# Reading a helical minibinder's interface on a pre-16S rRNA nuclease, swap by swap

The target is a putative pre-16S rRNA nuclease from a gammaproteobacterium, possibly a single domain of it. The binder is a 94-residue helical minibinder. Every structure and every verdict below is computed; nothing here has been tested at the bench.

Target sequence: MPLALGFDFGLTRIGIATGQTLTQTATPLTAVVAKNGVPDWDYIATLLDDWKPDIVVVGLPLHEDGSTSEMAELAKRFGKRVQGRFGVQVAFIDEFDSTREAREHLNYRRKASDQCGNLDAAAASVIVERWLGTQHA

Starting design: PSLYELLIDLAEERSGEPFPGLPLPAAAQYFSIAVSEKLKEKKPNISQEELKEYDRILMAGLLKAIAEVKKKGAPKELKKKMLAFIEELEKELQ

Here is the predicted structure of the unmutated complex.
């Protein structure tokens, strides 16, 4: 129950991160190609088999006032497809400016290390960290 | 006890099953949790930010090691790298 896998949904790329509740730490993993919001579902199945998350977290790019957006509705549909295909529990977290936060996180990591480099994966890690923060607030 | 045996023991404790055949990524995540628990035990006053920083460093290393093992098909290499990370971490705690 302490393991999470998070997704930063997009039409052409989907960022992915893992997280855990004891330290409330998220780690960027990778990004996958999507075609009009549709990923390789076999690859998603492999991620779930490899990481065994207790919960999947999907970011909702809501408008600043909290109202839904076209992208947020597509992200909800992606999350519902994950739940329907794999039976995993899915949570949604509003994230209205995850790209700016991800850029700051990525720049920090580039200074300390030159590995993950993937803005989509970093954005997914911000999404997971935000969700983890709501679990103990 | 070997690092792999520790990882398996912790995975069994958390799963509630005696022998869950965990894939390496899941096992590595449970291992990072166990290291964090040991850090809190040895340094009860460790800050949450310091604990997160250790976990981020450990996970970055484990992900890199897992990727190398998947390319080469040698889980022995992952164990070796995990043991090296633990040894380095223990030196920093002393």
């Amino acid at each position: 129950m302490p393991l999470a896998l998070g997704f930063d949904f997009g039409l052409t790329r989907i960022g992915i991160a893992t997280g855990q509740t004891l330290t409330q730490t998220a780690t960027p993993l990778t990004a996958v190609v999507a075609k009009n919001g549709v990923p390789d579902w076999d690859y998603i199945a492999t991620l779930l088999d490899d990481w065994k998350p207790d919960i999947v977290v999907v970011g909702l790019p809501l408008h600043e006032d909290g109202s839904t957006s076209e992208m947020a509705e597509l992200a909800k549909r992606f999350g519902k497809r994950v739940q329907g295909r794999f039976g995993v529990q899915v949570a949604f977290i509003d994230e209205f400016d995850s790209t700016r936060e991800a850029r700051e996180h990525l720049n920090y990591r580039r200074k300390a290390s030159d590995q993950c480099g993937n803005l989509d994966a970093a954005a997914a890690s911000v999404i997971v960290e935000r969700w983890l923060g709501t679990q103990h607030a | 006890p070997s690092l792999y045996e520790l990882l398996i023991d912790l995975a069994e404790e958390r799963s509630g099953e005696p022998f869950p055949g965990l894939p390496l990524p899941a096992a590595a995540q449970y291992f990072s949790i166990a290291v964090s628990e040991k850090l809190k035990e040895k340094k009860p006053n460790i800050s949450q930010e310091e604990l997160k920083e250790y976990d981020r460093i450990l996970m970055a290393g484990l992900l890199k090691a897992i990727a190398e093992v998947k390319k080469k098909g040698a889980p022995k290499e992952l164990k070796k790298k995990m043991l090296a990370f633990i040894e380095e971490l223990e030196k920093e705690l002393q």

The starting design lays its second and third helices across the target. At the front of helix 2, the binder's Pro23 and Pro25 rest on target Asp50 and its neighbors Trp51 and Lys52, while the backbone of binder Ala26 hydrogen-bonds with the backbone of Asp50. Further along, binder Tyr30 covers target Pro2 and Leu3, and Ile33 and Glu37 reach target Leu22. Helix 3 runs beside target strand residues: binder Gln48, Leu51, Lys52 and Asp55 meet the stretch from Thr23 to Thr25, then Met59 and Leu63 close over Thr27, Leu29 and Trp51. At the edges, binder Arg56 pairs with target Glu129, though target Arg109 is uncomfortably near, and binder Lys70 pairs with target Asp50.

## Helix 2 over Pro2, Leu3 and Leu22

What happens when Tyr30 to Met and Glu37 to Trp arrive together? Both positions are on helix 2. Tyr30 lies against target Pro2 and Leu3, and Glu37 lies against target Leu22. The pair is predicted to be strongly harmful, so the baseline stays as it was. The model no longer settles on a way for the binder to sit, which leaves no new contacts to read. Losing the aromatic ring at 30 may matter, but the bulky Trp37 could equally be to blame.

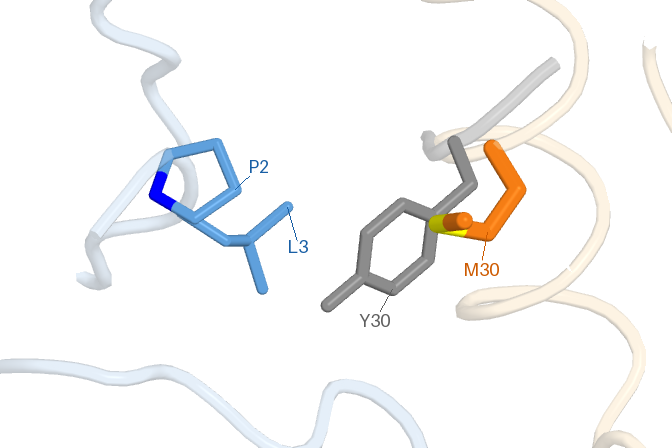
Tyr30 to Met, with the old side chain in gray, the new one in orange and target residues Pro2 and Leu3 in blue. Throughout, dashed lines are the polar contacts of just the one model drawn; a bond that most other predictions lack is treated as absent in the text.

## The far end of helix 3, and helix 1 behind it

Can positions with no steady target contact still matter? One variant carries Lys43 to Asn, in a loop, and Ile66 to Met, toward the end of helix 3. It is predicted to be helpful, and both swaps join the baseline. Asn43 still touches nothing on the target, but Met66 now rests on target Trp51, while the salt bridge between binder Lys70 and target Asp50 disappears. A long, greasy side chain beside an aromatic ring is a plausible source of the gain, though the two swaps were not separated.

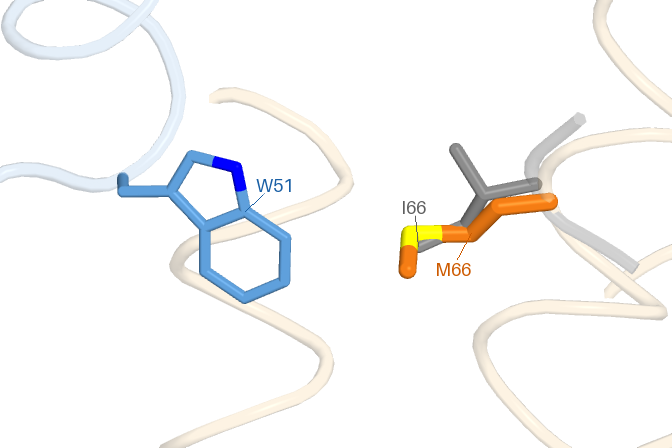
Ile66 to Met, beside target Trp51.

What about Ala11 to Val, alone on helix 1, where the alanine has no steady contact with the target? This swap, too, is predicted to be helpful, and it is carried forward. Val11 makes no target contact either. Elsewhere, binder Ser36 now sits against target Leu22, and binder Asp55 gives up a hydrogen bond to target Thr25. These small shifts don't explain the result.

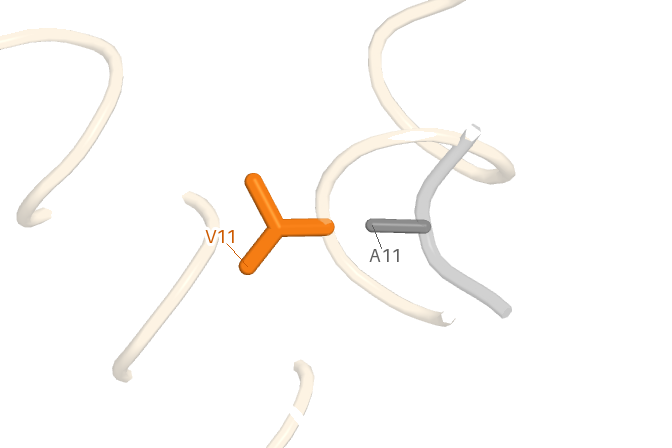
Ala11 to Val on helix 1, with no target residue close enough to draw.

## Where both helices meet Leu22 and Thr23

How particular is target Leu22 about its neighbors? Ser36 to Thr and Glu37 to His are tried together on helix 2, where both original residues lie against that leucine. The variant is predicted to be harmful, and the baseline keeps Ser36 and Glu37. His37 holds its place on Leu22, but Thr36 only grazes target Gln20, Leu22 and Thr23. Binder Arg14 gains a contact with target Pro2, and Asp55 a hydrogen bond to target Thr23, evidently without making up the difference. The looser fit at 36 is a possible cause, not an isolated one.

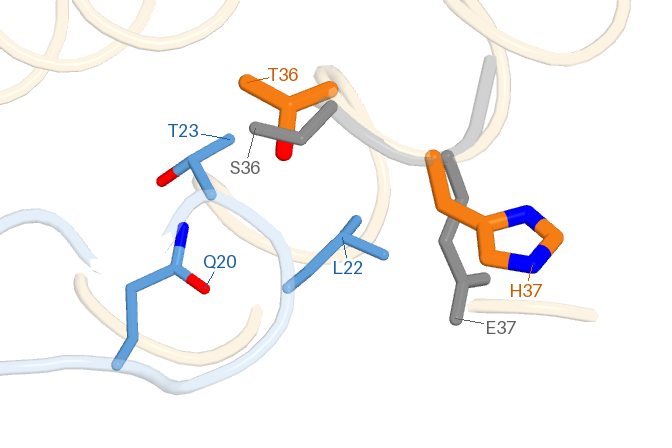
Ser36 to Thr and Glu37 to His, near target Gln20, Leu22 and Thr23.

Does the start of helix 3 need a polar residue? Here Gln48 to Leu removes a side chain that hydrogen-bonds to the backbone of target Thr23, and Glu17 to Leu changes a loop residue with no steady target contact. Together they are predicted to be harmless, with no real change either way, and neither is carried forward. Leu48 rests on Thr23 instead of hydrogen-bonding to it, and Leu17 comes just within reach of target Lys52. Greasy contact may roughly offset the lost hydrogen bond.

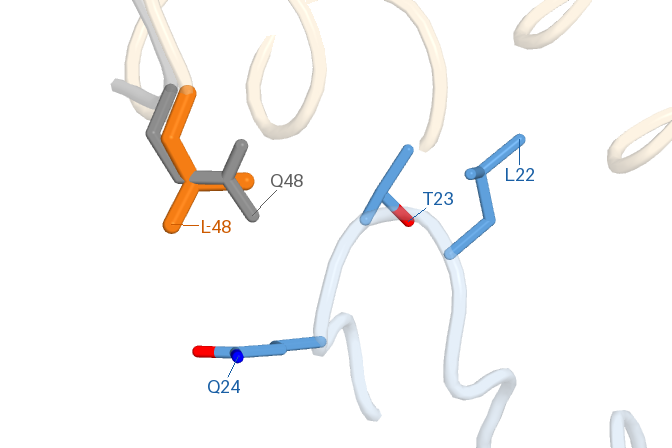
Gln48 to Leu, near target Leu22, Thr23 and Gln24.

## The Trp51 pocket and the binder's core

What if bulk moves from one spot on helix 3 to another? Ala60 to Phe enlarges a residue with no steady target contact, while Leu63 to Ala shrinks one that sits against target Leu29 and Trp51. This variant is predicted to be strongly harmful, and the baseline is unchanged. No reliable placement of the binder emerges. Alanine is too small to fill leucine's space, but the added Phe60 may also get in the way.

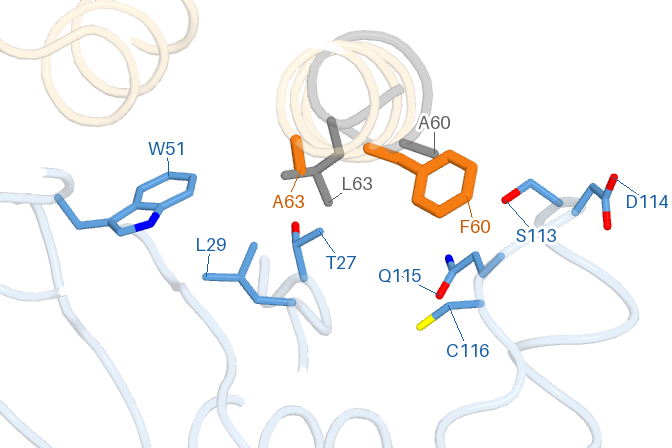
Ala60 to Phe and Leu63 to Ala, near target Thr27, Leu29, Trp51 and residues 113 to 116.

Would a positive charge serve at position 30? Tyr30 to Arg replaces the ring over target Pro2 and Leu3, and Glu53 to Lys flips the charge of a helix 3 residue that only brushes target Tyr108. The pair is predicted to be harmful and is dropped. Arg30 stays on Leu3 but leaves Pro2, and Lys53 has no steady contact. Binder Ile33 reaches Leu3, while Gln48 and Asp55 gain hydrogen bonds, to the backbone of target Leu22 and to target Thr23. A charged side chain suits this greasy patch less well than an aromatic one, which may outweigh those gains.

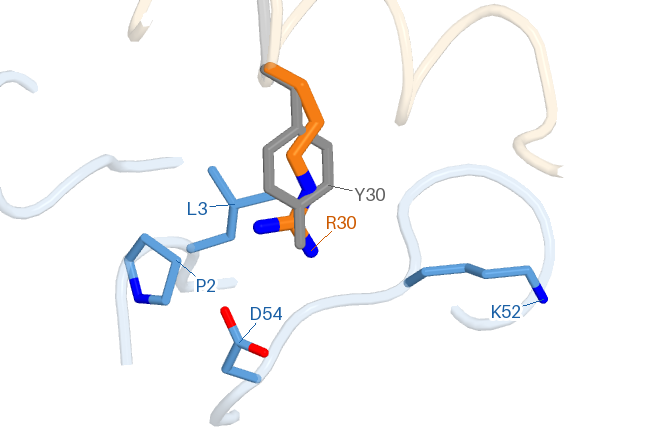
Tyr30 to Arg, near target Pro2, Leu3, Lys52 and Asp54.

Can a helix 3 residue that makes no steady target contact be pared down to nothing? Leu62 to Gly, made alone, asks exactly that. It is predicted to be strongly harmful, so Leu62 stays. The binder's placement on the target becomes uncertain. Since the leucine was not holding the target, the likelier loss is greasy bulk that steadies the binder itself.

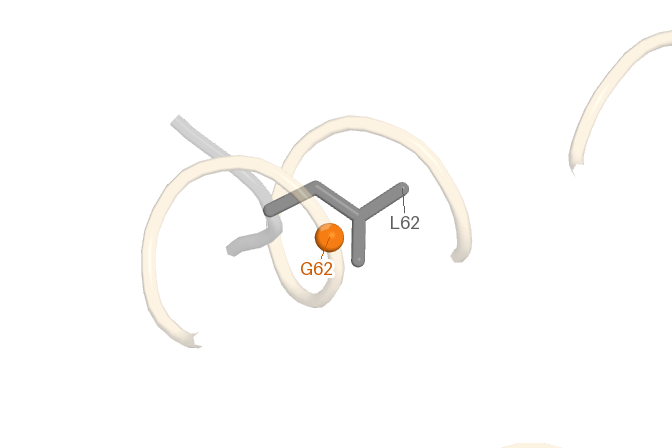
Leu62 to Gly on helix 3, with no target residue close enough to draw.

## The proline corner at Asp50

Does the loop leading into helix 2 need its proline? Pro23 to Val alters a residue resting on target Asp50 and Lys52. Lys64 to Arg, on helix 3, alters one that just grazes target Ser113. The two are predicted to be strongly harmful together, and neither is kept. Val23 holds on to Asp50 but loses Lys52, and binder Ala26 comes away from target Trp51. Arg64 has no steady contact. New hydrogen bonds, from binder Gln29 to the backbone of target Gly19 and from Asp55 to Thr25, don't rescue the variant. The thinner contact at this corner fits the result, but its size remains unexplained.

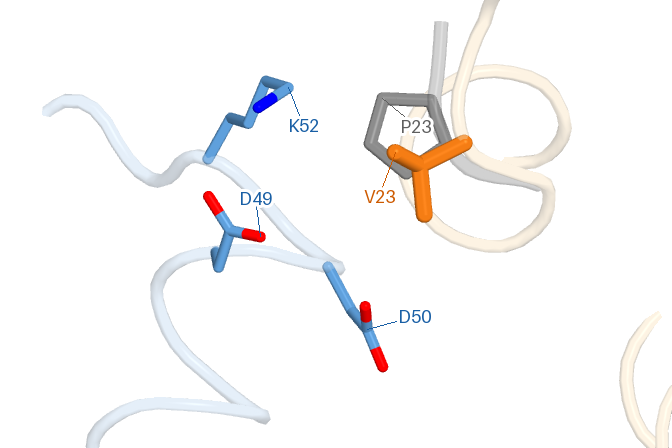
Pro23 to Val, near target Asp49, Asp50 and Lys52.

How does Tyr30 to Arg fare with a different partner, Lys64 to Pro? The tyrosine again starts on target Pro2 and Leu3, and Lys64 again barely meets Ser113. This combination is predicted to be strongly harmful, and the baseline holds. Yet Arg30 looks busy: it lies on Leu3, hydrogen-bonds to the backbone of target Lys52 and forms a salt bridge with target Asp54. Binder Gln48 and Asp55 also gain hydrogen bonds, to the backbone of Leu22 and to Thr23. Pro64 touches nothing steadily, but proline fits poorly inside a helix, which may be why the added polar contacts count for so little.

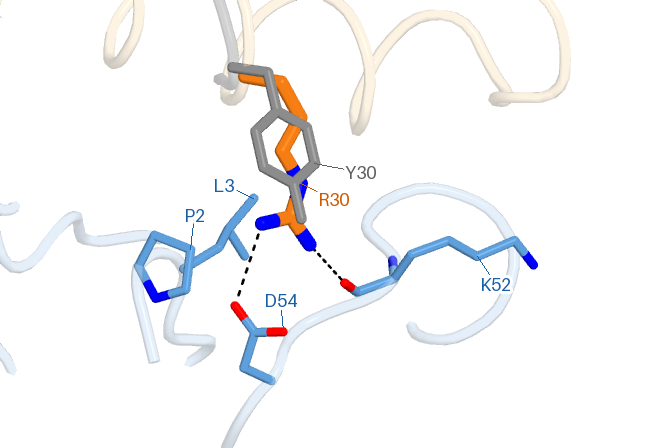
Tyr30 to Arg, beside target Pro2, Leu3, Lys52 and Asp54.

What of the proline at position 25, which opens helix 2 against target Asp50 and Trp51? Pro25 to His comes with Ser36 to Pro, farther along the same helix, where the serine sits on target Leu22. The variant is predicted to be strongly harmful and goes no further. The model finds no dependable pose. A proline placed within helix 2 is a likely disruption, so the histidine can't be judged separately.

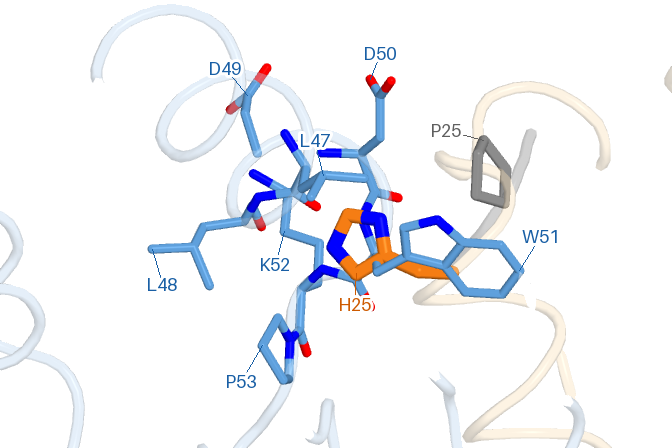
Pro25 to His, laid onto the earlier design's pose, near target residues 47 to 53.

## Back to Thr23 and the Leu3 edge

Does Gln48 to Leu behave differently with another companion? It again gives up the hydrogen bond to the backbone of target Thr23, this time alongside Ile86 to Ser on helix 4, which has no steady target contact. The pair is predicted to be helpful, and both swaps enter the baseline. Leu48 rests on Thr23 as before, Ser86 stays clear of the target, and binder Ile33 gains contact with target Leu3. As Leu48 changed little in its earlier pairing, the improvement can't simply be credited to it, and the contacts don't settle the question.

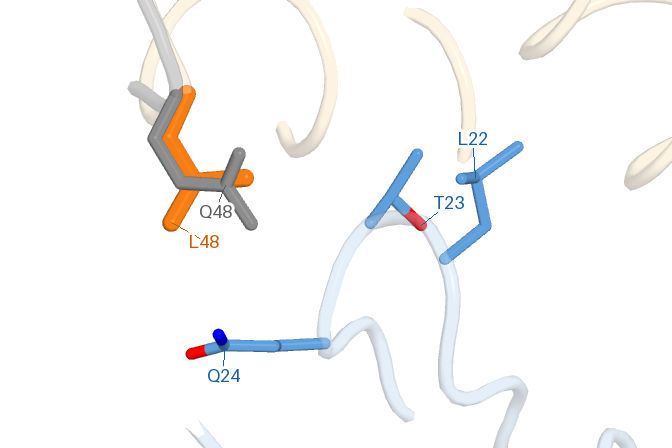
Gln48 to Leu, beside target Leu22, Thr23 and Gln24.

How much side chain does the middle of helix 2 need? Ile33 to Val trims a residue now spanning target Pro2, Leu3 and Gln20. Ser36 to Gln lengthens one that hydrogen-bonds to Gln20 and sits on Leu22. Together they are predicted to be strongly harmful, and the baseline is retained. Val33 keeps only Gln20, and Gln36 shifts to target Thr23. Binder Lys52 gains Thr25 while Leu51 loses Thr23. The smaller valine covers less greasy surface, a reasonable partial explanation.

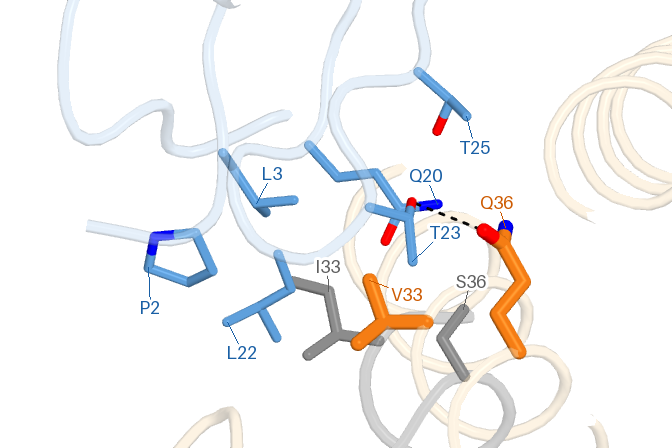
Ile33 to Val and Ser36 to Gln, near target Pro2, Leu3, Gln20, Leu22, Thr23 and Thr25.

## Helix 3 along the strand

Can lysine stand in at two places on helix 3? Arg56 to Lys keeps the charge of a residue that touches target Thr25 and forms a salt bridge with Glu129. Leu63 to Lys puts a charge where leucine covers Leu29 and Trp51. The variant is predicted to be strongly harmful and is set aside. Neither lysine makes a steady target contact. Binder Glu17, Tyr30 and Leu48 pick up contacts with target Lys52, its backbone and Gln24 respectively, but Gln29, Leu51 and Asp55 lose theirs with Thr18, Thr23 and Gln20. A charged side chain is a poor match for the greasy Leu29 and Trp51 surface, though the lost salt bridge may contribute.

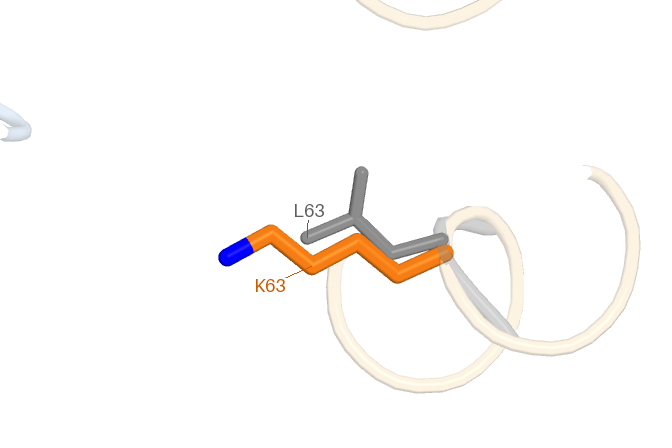
Leu63 to Lys, with the old binder laid onto the new pose and no target residue close enough to draw.

Is the length of Lys52 useful? Lys52 to Thr, made alone, shortens a helix 3 side chain that lies along target Thr23 and Gln24. It is predicted to be harmful, and the lysine stays. Thr52 does hydrogen-bond to the backbone of Thr23, and binder Asp55 moves onto Thr23, but contact with Gln24 goes. So do the Ser36 hydrogen bond to Gln20 and the Met59 contact with Thr27. The shorter side chain probably reaches too little of the strand.

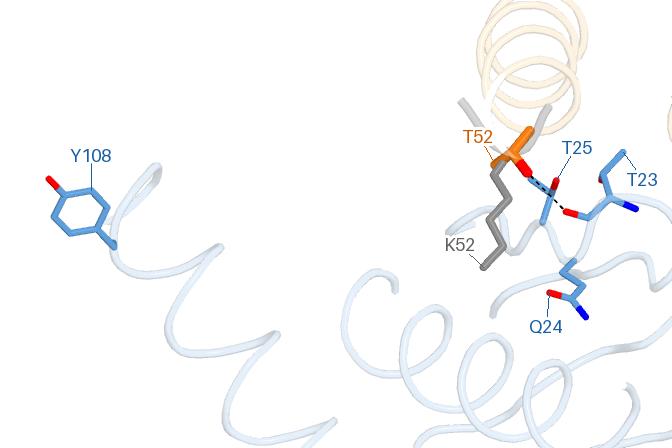
Lys52 to Thr, near target Thr23, Gln24, Thr25 and Tyr108.

What if position 33 stays greasy but changes shape? Ile33 to Leu replaces the residue over target Pro2, Leu3 and Gln20, and Ser32 to Val changes its neighbor, which only skims Gln20. The pair is predicted to be helpful, and both swaps are carried forward. Leu33 turns to target Met1 and Leu22, while Val32 still just reaches Gln20. Binder Lys52 gains hydrogen bonds to the backbones of Thr23 and Gln24, and Asp55 one to Thr23. Leucine's greasy match with Met1 and Leu22 may help, but Val32's share is unknown.

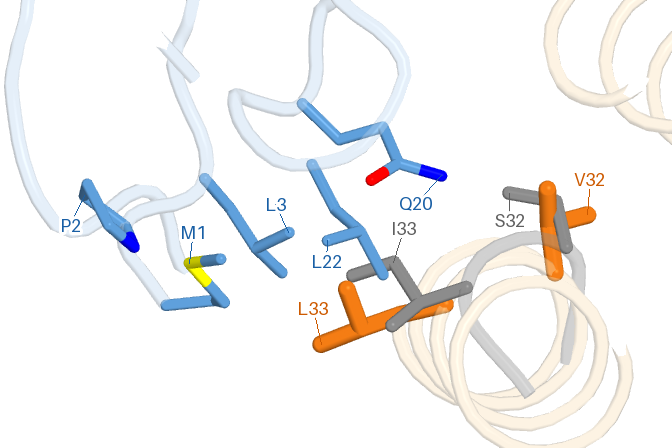
Ile33 to Leu and Ser32 to Val, near target Met1, Pro2, Leu3, Gln20 and Leu22.

Do Tyr30 and Asp55 have substitutes? Tyr30 to Lys alters the residue on target Leu3. Asp55 to Leu alters one that hydrogen-bonds to target Gln20 and Thr23 and also touches Thr25. Together they are predicted to be strongly harmful, and the baseline stands. The binder's position can no longer be modelled with confidence. Leucine's side chain can't form the hydrogen bonds aspartate made, a likely part of the loss, with Lys30 perhaps adding to it.

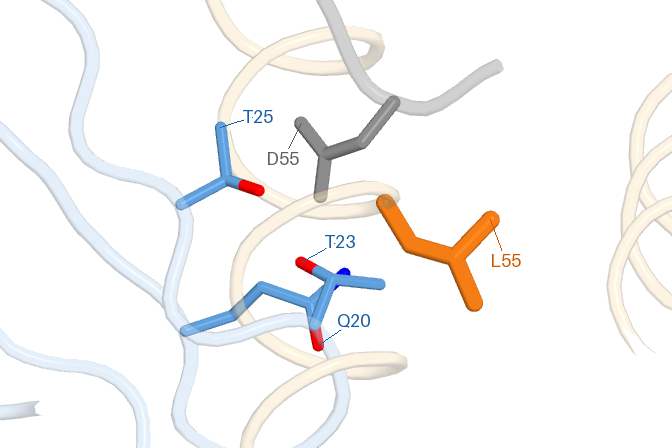
Asp55 to Leu, laid onto the earlier design's pose, near target Gln20, Thr23 and Thr25.

## The design that remains

The last baseline is the overall best. It carries Ala11 to Val, Ser32 to Val, Ile33 to Leu, Lys43 to Asn, Gln48 to Leu, Ile66 to Met and Ile86 to Ser. Taken together, these swaps are predicted to be strongly helpful relative to the starting design, and the modelled interface is a confident one.

Final design: PSLYELLIDLVEERSGEPFPGLPLPAAAQYFVLAVSEKLKEKNPNISLEELKEYDRILMAGLLKAMAEVKKKGAPKELKKKMLAFSEELEKELQ

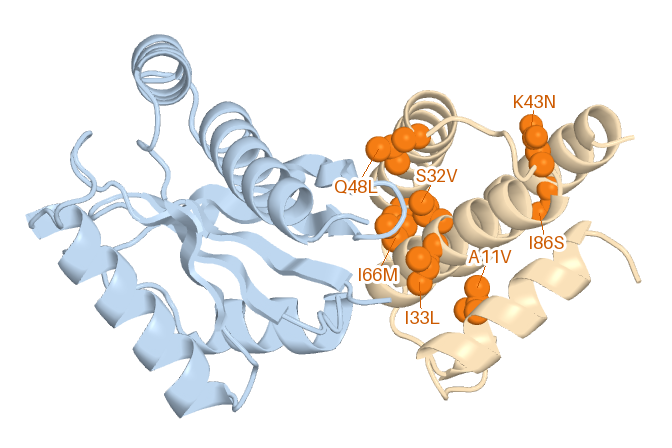
The whole final complex, with the target in pale blue, the binder in pale orange and the side chains that differ from the start as orange spheres.

## What this target wants from a binder

The predictions favor a greasy helix 2 face against the target's Met1, Leu3 and Leu22. Position 30 favors tyrosine: methionine, arginine and lysine all appear in losing variants, though always with a companion swap. Position 33 favors a large greasy side chain, with leucine in a winning pair and valine in a losing one. Serine at 36 offers both a hydrogen bond to Gln20 and contact with Leu22, and no replacement tried there does well.

On helix 3, the predictions favor leucine at 63 against Leu29 and Trp51, since both alanine and lysine appear in strongly harmful pairs. Leucine is acceptable at 48. Beside Thr23, the polar residues earn their place: lysine at 52, supported by a swap made alone, and aspartate at 55, tested only in a pair. At the Asp50 corner, keeping Pro23 and Pro25 is the safer choice, again with companions clouding the evidence.

What to avoid is charge on the greasy patches, undersized side chains where leucine or isoleucine fills space, and new prolines within helices. Residues away from the target deserve care too: Leu62 to Gly is costly and Ala11 to Val helpful, each on its own, and neither position touches the target. Finally, a new hydrogen bond or salt bridge isn't enough by itself, because several losing variants gain them.